Biochemist: The target is a bacterial ABC transporter substrate-binding protein, possibly one domain of it: MPLDVVSFKQISRILELTDSLGLNREWVEIPLSPESPGLVRKLANGKLEIIVDADQPFDDWLGSLPKHIQLAQET

The starting design is a 71-residue minibinder: NELEKILKGYSEKEKKELRKNVLLFIWAYRRQRGRSSKKELKKMKESFIKENGPEAEEVFKIYFRYYEENQ

Co-folded model of the target and the binder:
């Protein structure tokens, strides 16, 4: 299910998840353009970039997001 | 005040939820404004209004003006 633009509800749900993991919202970036595939990475400035995956239903991707965040932070 | 008039028919729970979503949207909008195209921002704003109702846009305008004036 390709997304055209990340919606406000999707941003809210991602931030609820990152809050629950103890991440500071000011250090999380969520680009509005999904990619194929999505990506979670640590930027050079220390912020976590979360790019929504265009190739999965959002709920499925969100369920896997904690694992992707953990992997990105282990670098 | 303007907020009381706009939210006249809202319960206290609905008011709290709407304010929370408006403030989150302002935070998101300000961060994306320097990164995203105007088309992308417009679509995100449209989704916010659809999800929260037309009163949300008026509340956004009030709060957004305040934050822009006070940095």
């Amino acid at each position: 299910m390709p997304l055209d633009v990340v919606s406000f509800k999707q941003i809210s749900r991602i931030l609820e998840l990152t809050d629950s993991l103890g991440l500071n919202r000011e250090w999380v970036e969520i680009p509005l353009s999904p990619e194929s595939p999505g990506l979670v990475r640590k930027l050079a400035n220390g912020k976590l970039e979360i790019i929504v995956d265009a190739d999965q239903p959002f709920d499925d991707w969100l369920g896997s997001l904690p694992k992707h965040i953990q992997l990105a932070q282990e670098t | 005040n303007e907020l009381e008039k706009i939210l006249k028919g809202y319960s206290e729970k609905e008011k709290k939820e709407l304010r929370k979503n408006v403030l989150l949207f302002i935070w998101a909008y300000r961060r994306q404004r320097g990164r995203s195209s105007k088309k992308e921002l417009k679509k995100m704003k449209e989704s916010f209004i659809k999800e929260n109702g037309p009163e949300a846009e008026e509340v956004f305008k009030i709060y957004f003006r305040y934050y822009e004036e006070n940095q």

How does it sit?

Structural biologist: Its second and third helices face the target. Binder Asn21, Leu24, Phe25 and Phe48 gather around target Phe8, while binder Gln32, Glu40 and Met44 meet target Leu32. Basic side chains pair with target Asp4, Glu26 and Glu29. All structures and outcomes here are computed, with a predicted interface score standing in for an assay.

Biochemist: What does F25M+R31K do?

Structural biologist: Phe25 rests against target Phe8; Arg31 pairs with target Glu26 and Glu29 and hydrogen-bonds to the Val28 backbone. The design is superior by the score and becomes the parent sequence. Met25 keeps the Phe8 contact, and Lys31 keeps Glu29 and Val28 but gives up the Glu26 salt bridge. This comparison cannot divide the credit.

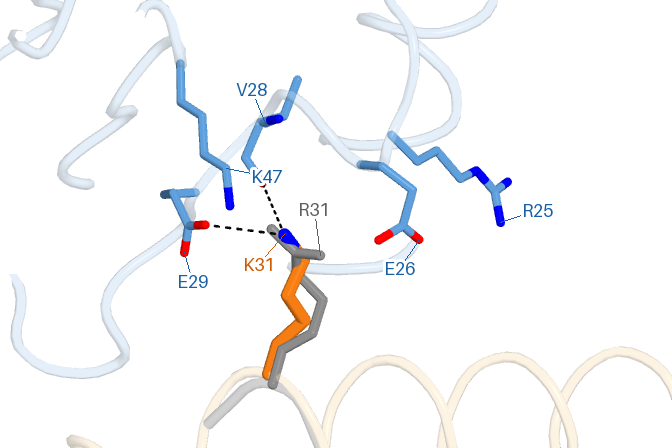
R31K beside target Glu26, Val28 and Glu29, with the old side chain gray, the new one orange and target residues blue. Here and below, any dashes link polar atoms that lie close in one sampled model; the text follows the consensus of the predictions, so the two can differ.

Biochemist: And M44L, in the third helix?

Structural biologist: Met44 touches target Ile11 and Leu32. By the score this is far superior, so it carries forward. Leu44 spans target Phe8 and Leu32, and its shape may suit that gap better, although two hydrogen bonds disappear elsewhere.

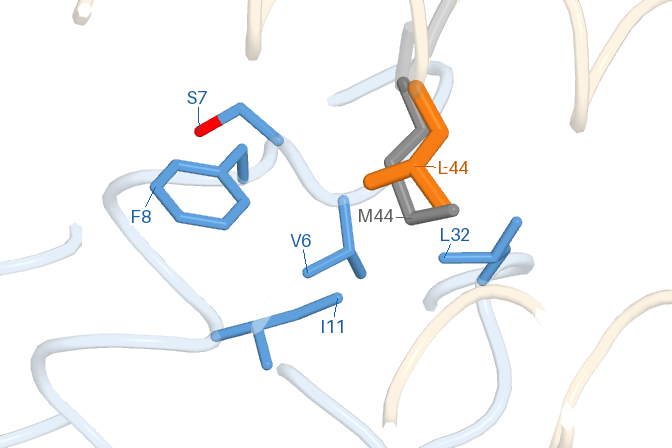
M44L among target Phe8, Ile11 and Leu32.

Biochemist: What about Q32W?

Structural biologist: Binder Gln32 hydrogen-bonds to the target's Ile30 backbone and touches its Leu32. The design is far inferior to the parent sequence. Tryptophan lies against target Glu29, Ile30 and Leu32 without that bond, and binder Lys31 loses its backbone bonds too. Bulk apparently cannot replace those polar links.

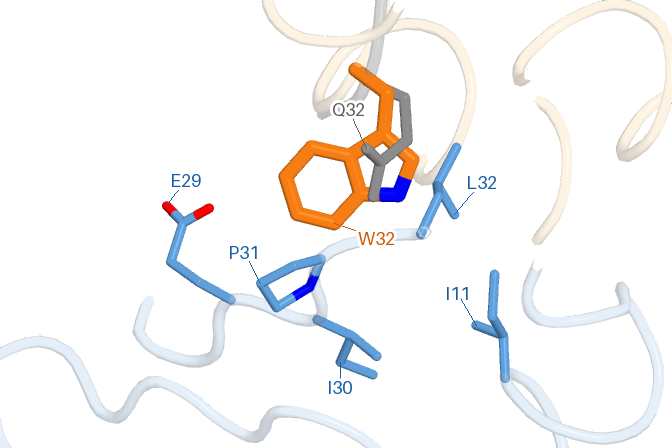
Q32W with target Glu29, Ile30 and Leu32.

Biochemist: How does E51N fare?

Structural biologist: Glu51 leans on target Phe8 and Lys9. The score is about level, so the parent sequence stays. Asn51 touches only Phe8, suggesting the Lys9 contact adds little.

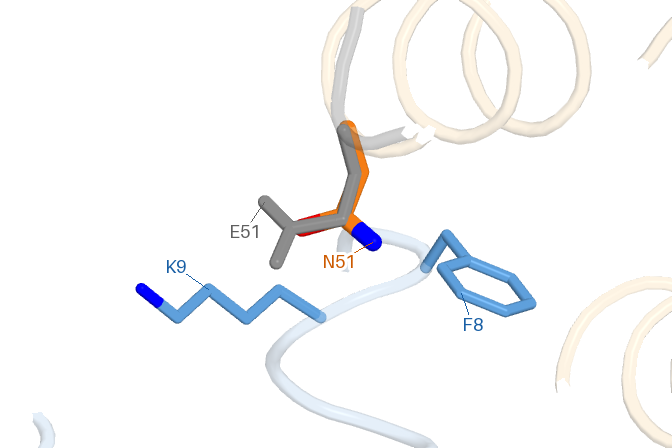
E51N beside target Phe8 and Lys9.

Biochemist: And F48L?

Structural biologist: Phe48 sits against target Phe8. The change is far inferior by the score, and the binder cannot be placed reliably. The aromatic ring may be needed to enclose Phe8 or brace the binder's helices.

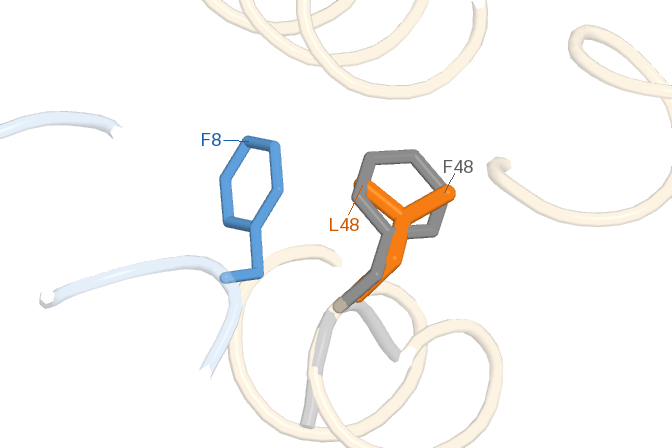
F48L near target Phe8.

Biochemist: What happens with K31Y?

Structural biologist: Lys31 bonds to the backbone of target Glu26 and Val28 and pairs with Glu29. Tyrosine proves far inferior. It only grazes target Glu26 and Lys47, probably because a rigid, neutral ring cannot reproduce the flexible amine's bonding.

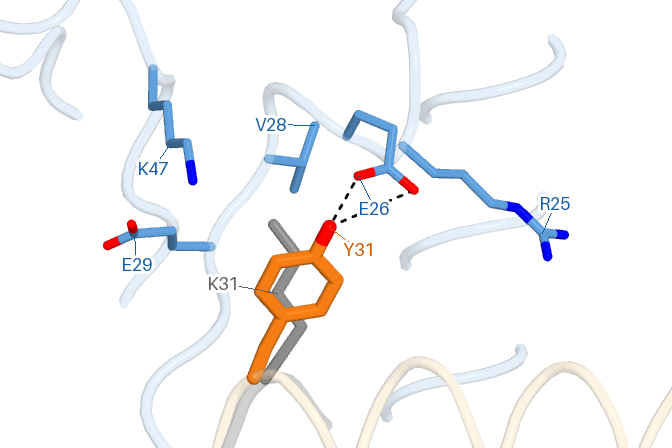
K31Y with target Glu26, Val28, Glu29 and Lys47.

Biochemist: What of K20Y+N21M?

Structural biologist: Lys20 has no consistent target partner, while Asn21 touches target Phe8. The pair is far inferior by the score. With no dependable arrangement predicted, contacts cannot say which change is responsible.

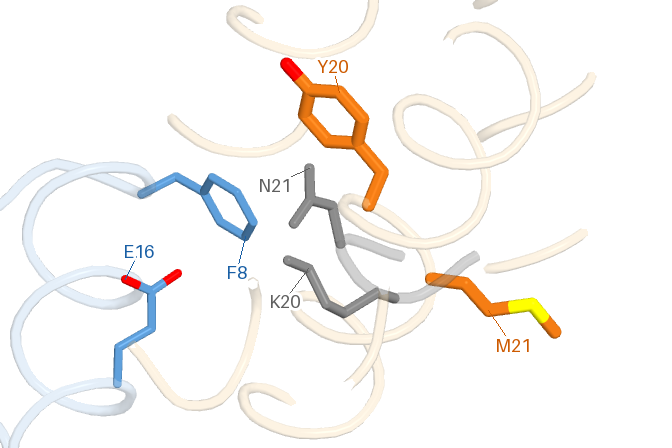
K20Y+N21M laid onto the earlier design's pose, with target Phe8 and Glu16.

Biochemist: And M25F, restoring the starting residue?

Structural biologist: Met25 contacts target Phe8. The reversal is inferior, which supports methionine in this background. Phe25 still meets Phe8, and contacts even appear elsewhere, so the cause is unclear; a flexible chain may simply fit better.

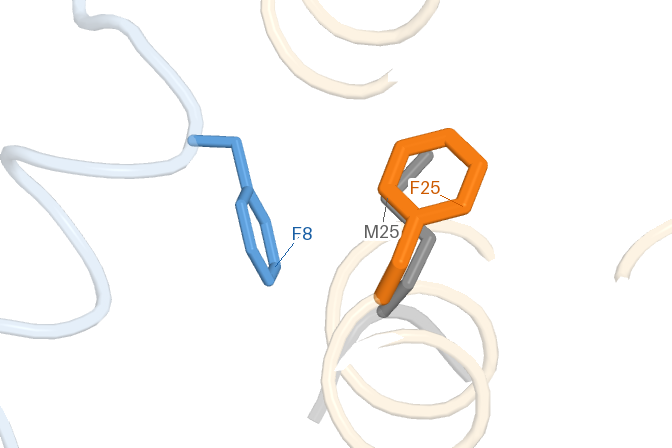
M25F beside target Phe8.

Biochemist: How about L44I?

Structural biologist: Leu44 lies between target Phe8 and Leu32. Its isomer scores as far inferior. Ile44 touches both residues too, so lost partners are no explanation. Branching nearer the backbone may disturb the fit or the helix.

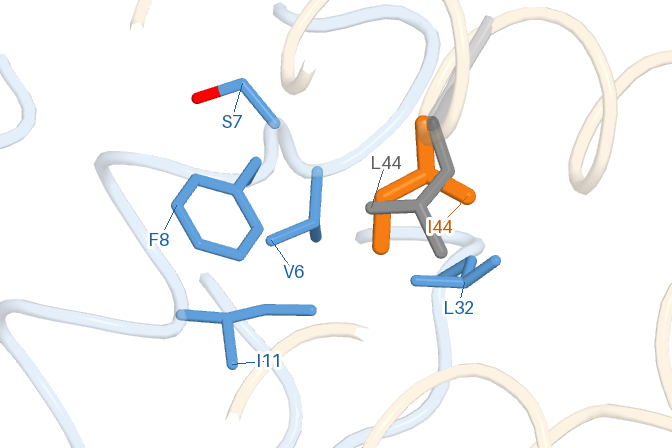
L44I among target Phe8, Ile11 and Leu32.

Biochemist: What does E40F give?

Structural biologist: Glu40 touches target Val5 and Leu32 and hydrogen-bonds to Ser33. The result is far inferior, with no trustworthy placement. A large hydrophobic ring may suit this partly polar spot poorly.

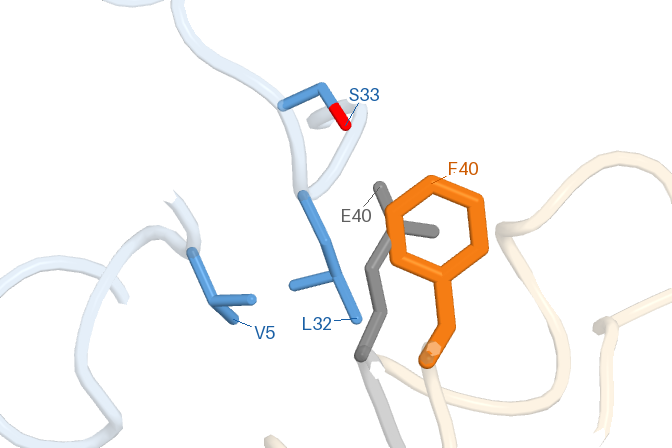
E40F with target Val5, Leu32 and Ser33.

Biochemist: And K31D+L44Y?

Structural biologist: Lys31 engages target Glu29 and nearby backbone; Leu44 meets target Phe8 and Leu32. By the score, the design is far inferior. Asp31 scarcely reaches Glu29, which should repel it. Tyr44 adds target Ser7 and Ile11, but binder Glu40 and Lys43 lose contacts. Charge reversal, crowding or both could be responsible.

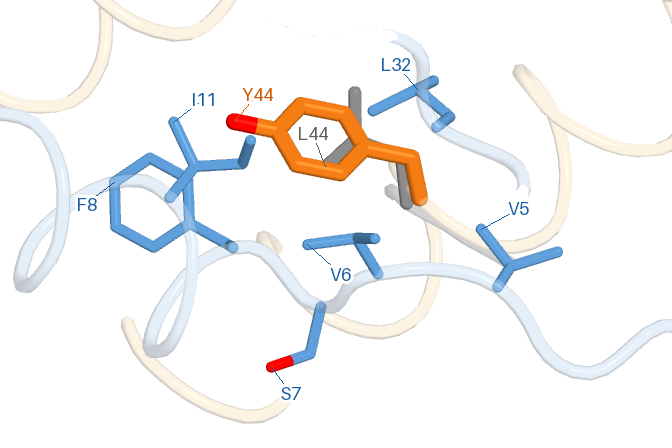
L44Y among target Ser7, Phe8, Ile11 and Leu32.

Biochemist: What about N21Y+S36I?

Structural biologist: Asn21 rests on target Phe8, and Ser36, in the binder's loop, brushes target Leu32. This comes out far inferior, without a settled position on the target. Tyrosine might crowd Phe8, but its effect is not isolated.

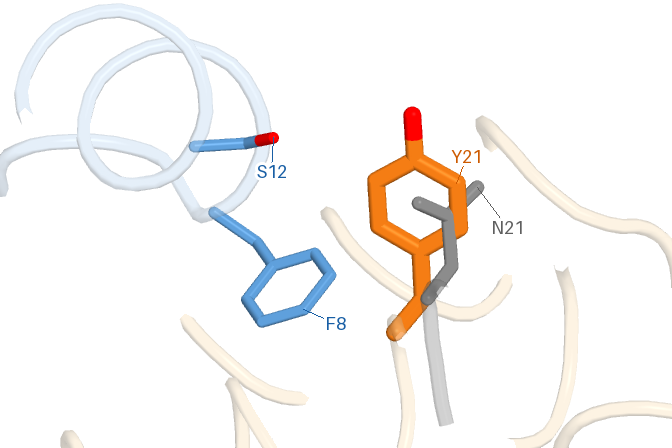
N21Y near target Phe8 and Ser12.

Biochemist: How does L41H+F48A compare?

Structural biologist: Leu41 skims target Leu32, and Phe48 contacts target Phe8. The design is far inferior to the parent sequence, and its placement is uncertain. That agrees with F48L, although histidine may do its own harm.

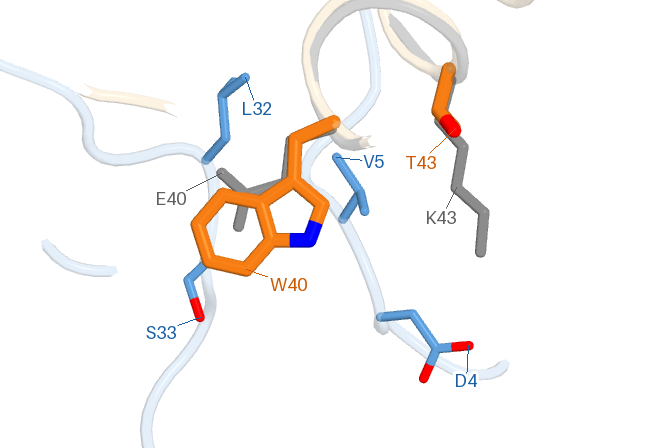
E40W+K43T with target Asp4, Val5, Leu32 and Ser33.

Biochemist: Before L41H+F48A in the series comes E40W+K43T, on the same parent sequence. How does it fare?

Structural biologist: Glu40 meets target Val5, Leu32 and Ser33; Lys43 pairs with target Asp4 and touches Val5. The score marks it far inferior. Trp40 keeps its neighbors without the Ser33 hydrogen bond, and Thr43 retains only Val5. Added bulk or lost polar bonds could explain it.

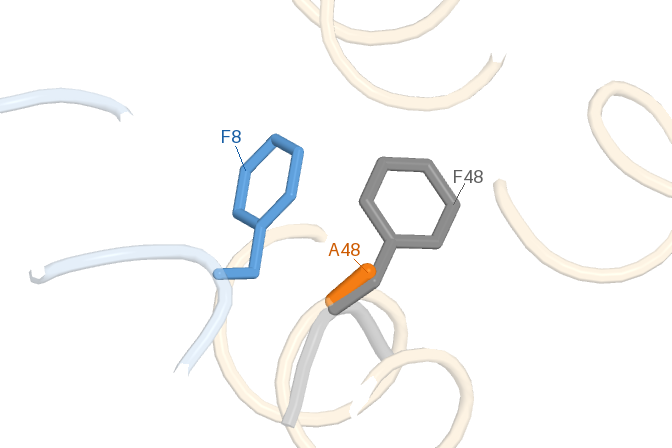
F48A near target Phe8.

Biochemist: And K39N?

Structural biologist: Lys39 makes no lasting contact with the target. The score is essentially unchanged, and the change is not kept. Asn39 also finds no partner, consistent with a position outside the interface.

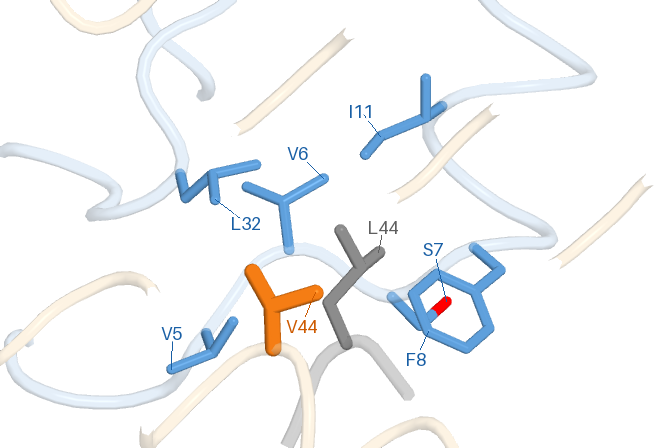
L44V among target Phe8, Ile11 and Leu32.

Biochemist: And N21Y+L44V, which precedes K39N?

Structural biologist: Both old residues touch target Phe8, and Leu44 also reaches target Leu32. The design is far inferior, with no reliable binding arrangement. Valine branches early, like isoleucine, but N21Y could also be the cause.

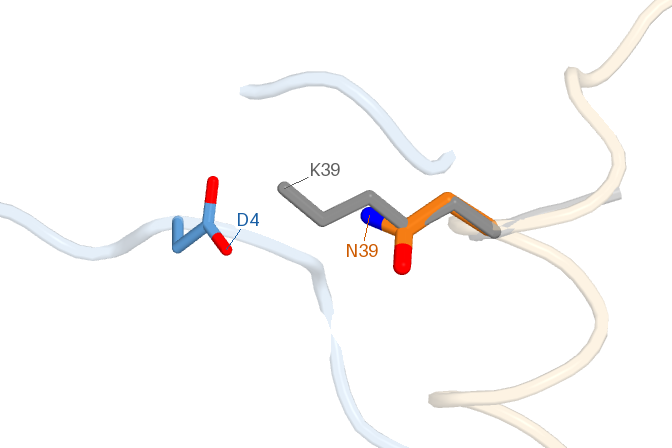
K39N near target Asp4.

Biochemist: What does Q32N do?

Structural biologist: Binder Gln32 bonds to the target's Ile30 backbone and touches its Leu32. Asparagine is superior by the score and enters the parent sequence. It preserves both contacts, while binder Arg35 now lies against target Glu29 and Pro31, and binder Ser36 against target Leu32. The shorter amide may draw the loop closer.

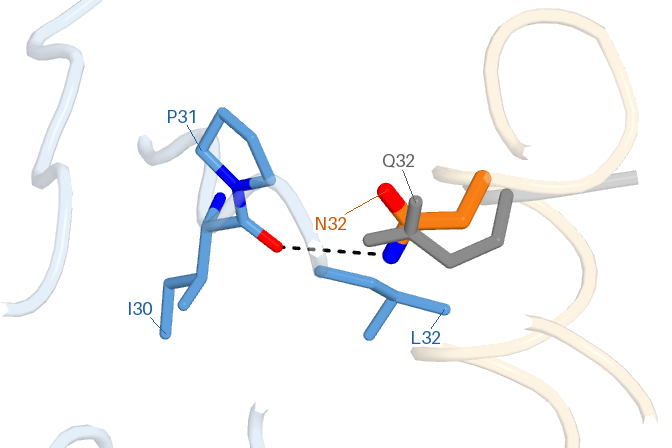
Q32N with target Ile30, Pro31 and Leu32.

Biochemist: And W27Q+R35Y?

Structural biologist: Trp27 contacts target Leu15, Arg25 and Ile30; Arg35 pairs with target Glu29 and touches Pro31. The design is inferior. Gln27 only grazes target Glu26, Tyr35 has no stable partner, and binder Lys31 loses its salt bridge to Glu29. Lost packing and lost charge pairing probably both matter.

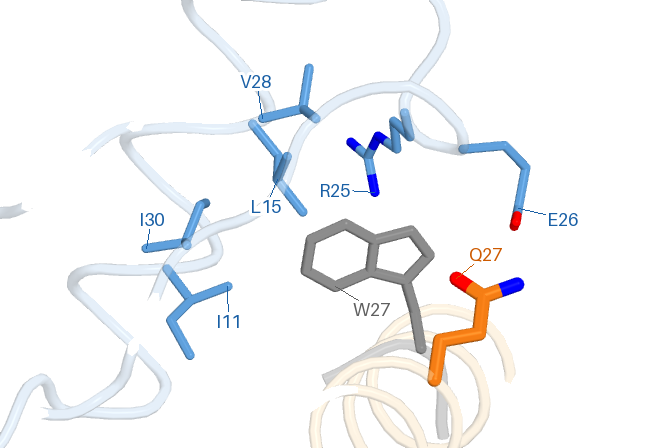
W27Q among target Leu15, Arg25, Glu26 and Ile30.

Biochemist: Which design is best overall?

Structural biologist: F25M+R31K+Q32N+M44L, which is far superior to the start by the score and has a confidently predicted interface: NELEKILKGYSEKEKKELRKNVLLMIWAYRKNRGRSSKKELKKLKESFIKENGPEAEEVFKIYFRYYEENQ

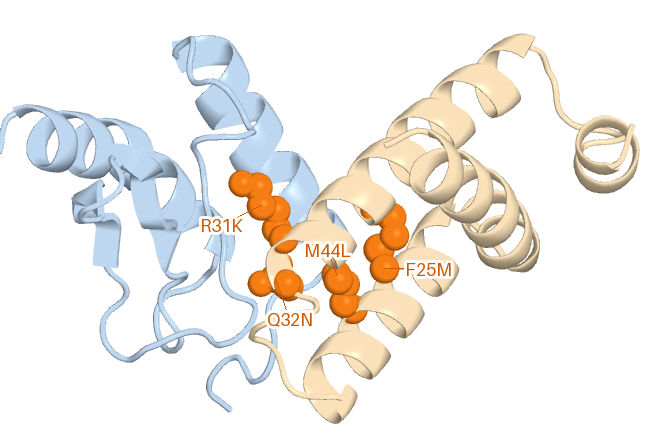
The final complex, with the target pale blue, the binder pale orange and side chains that differ from the start as orange spheres.

Biochemist: So what does this target want from a binder?

Structural biologist: The predictions favor closely fitted hydrophobic side chains around target Phe8: binder Met25, aromatic Phe48 and especially Leu44, which also reaches target Leu32. Along target Glu26 to Ile30, they favor a flexible positive residue at binder position 31 and a short amide at 32, both bonding to backbone. Binder Glu40 is worth keeping, as are Asn21, Trp27, Arg35 and Lys43, though evidence for those four comes only from paired changes. Binder positions 39 and 51 tolerate asparagine. The predictions disfavor aromatic rings at 31, 32 and 40, isoleucine at 44, and smaller side chains at 48.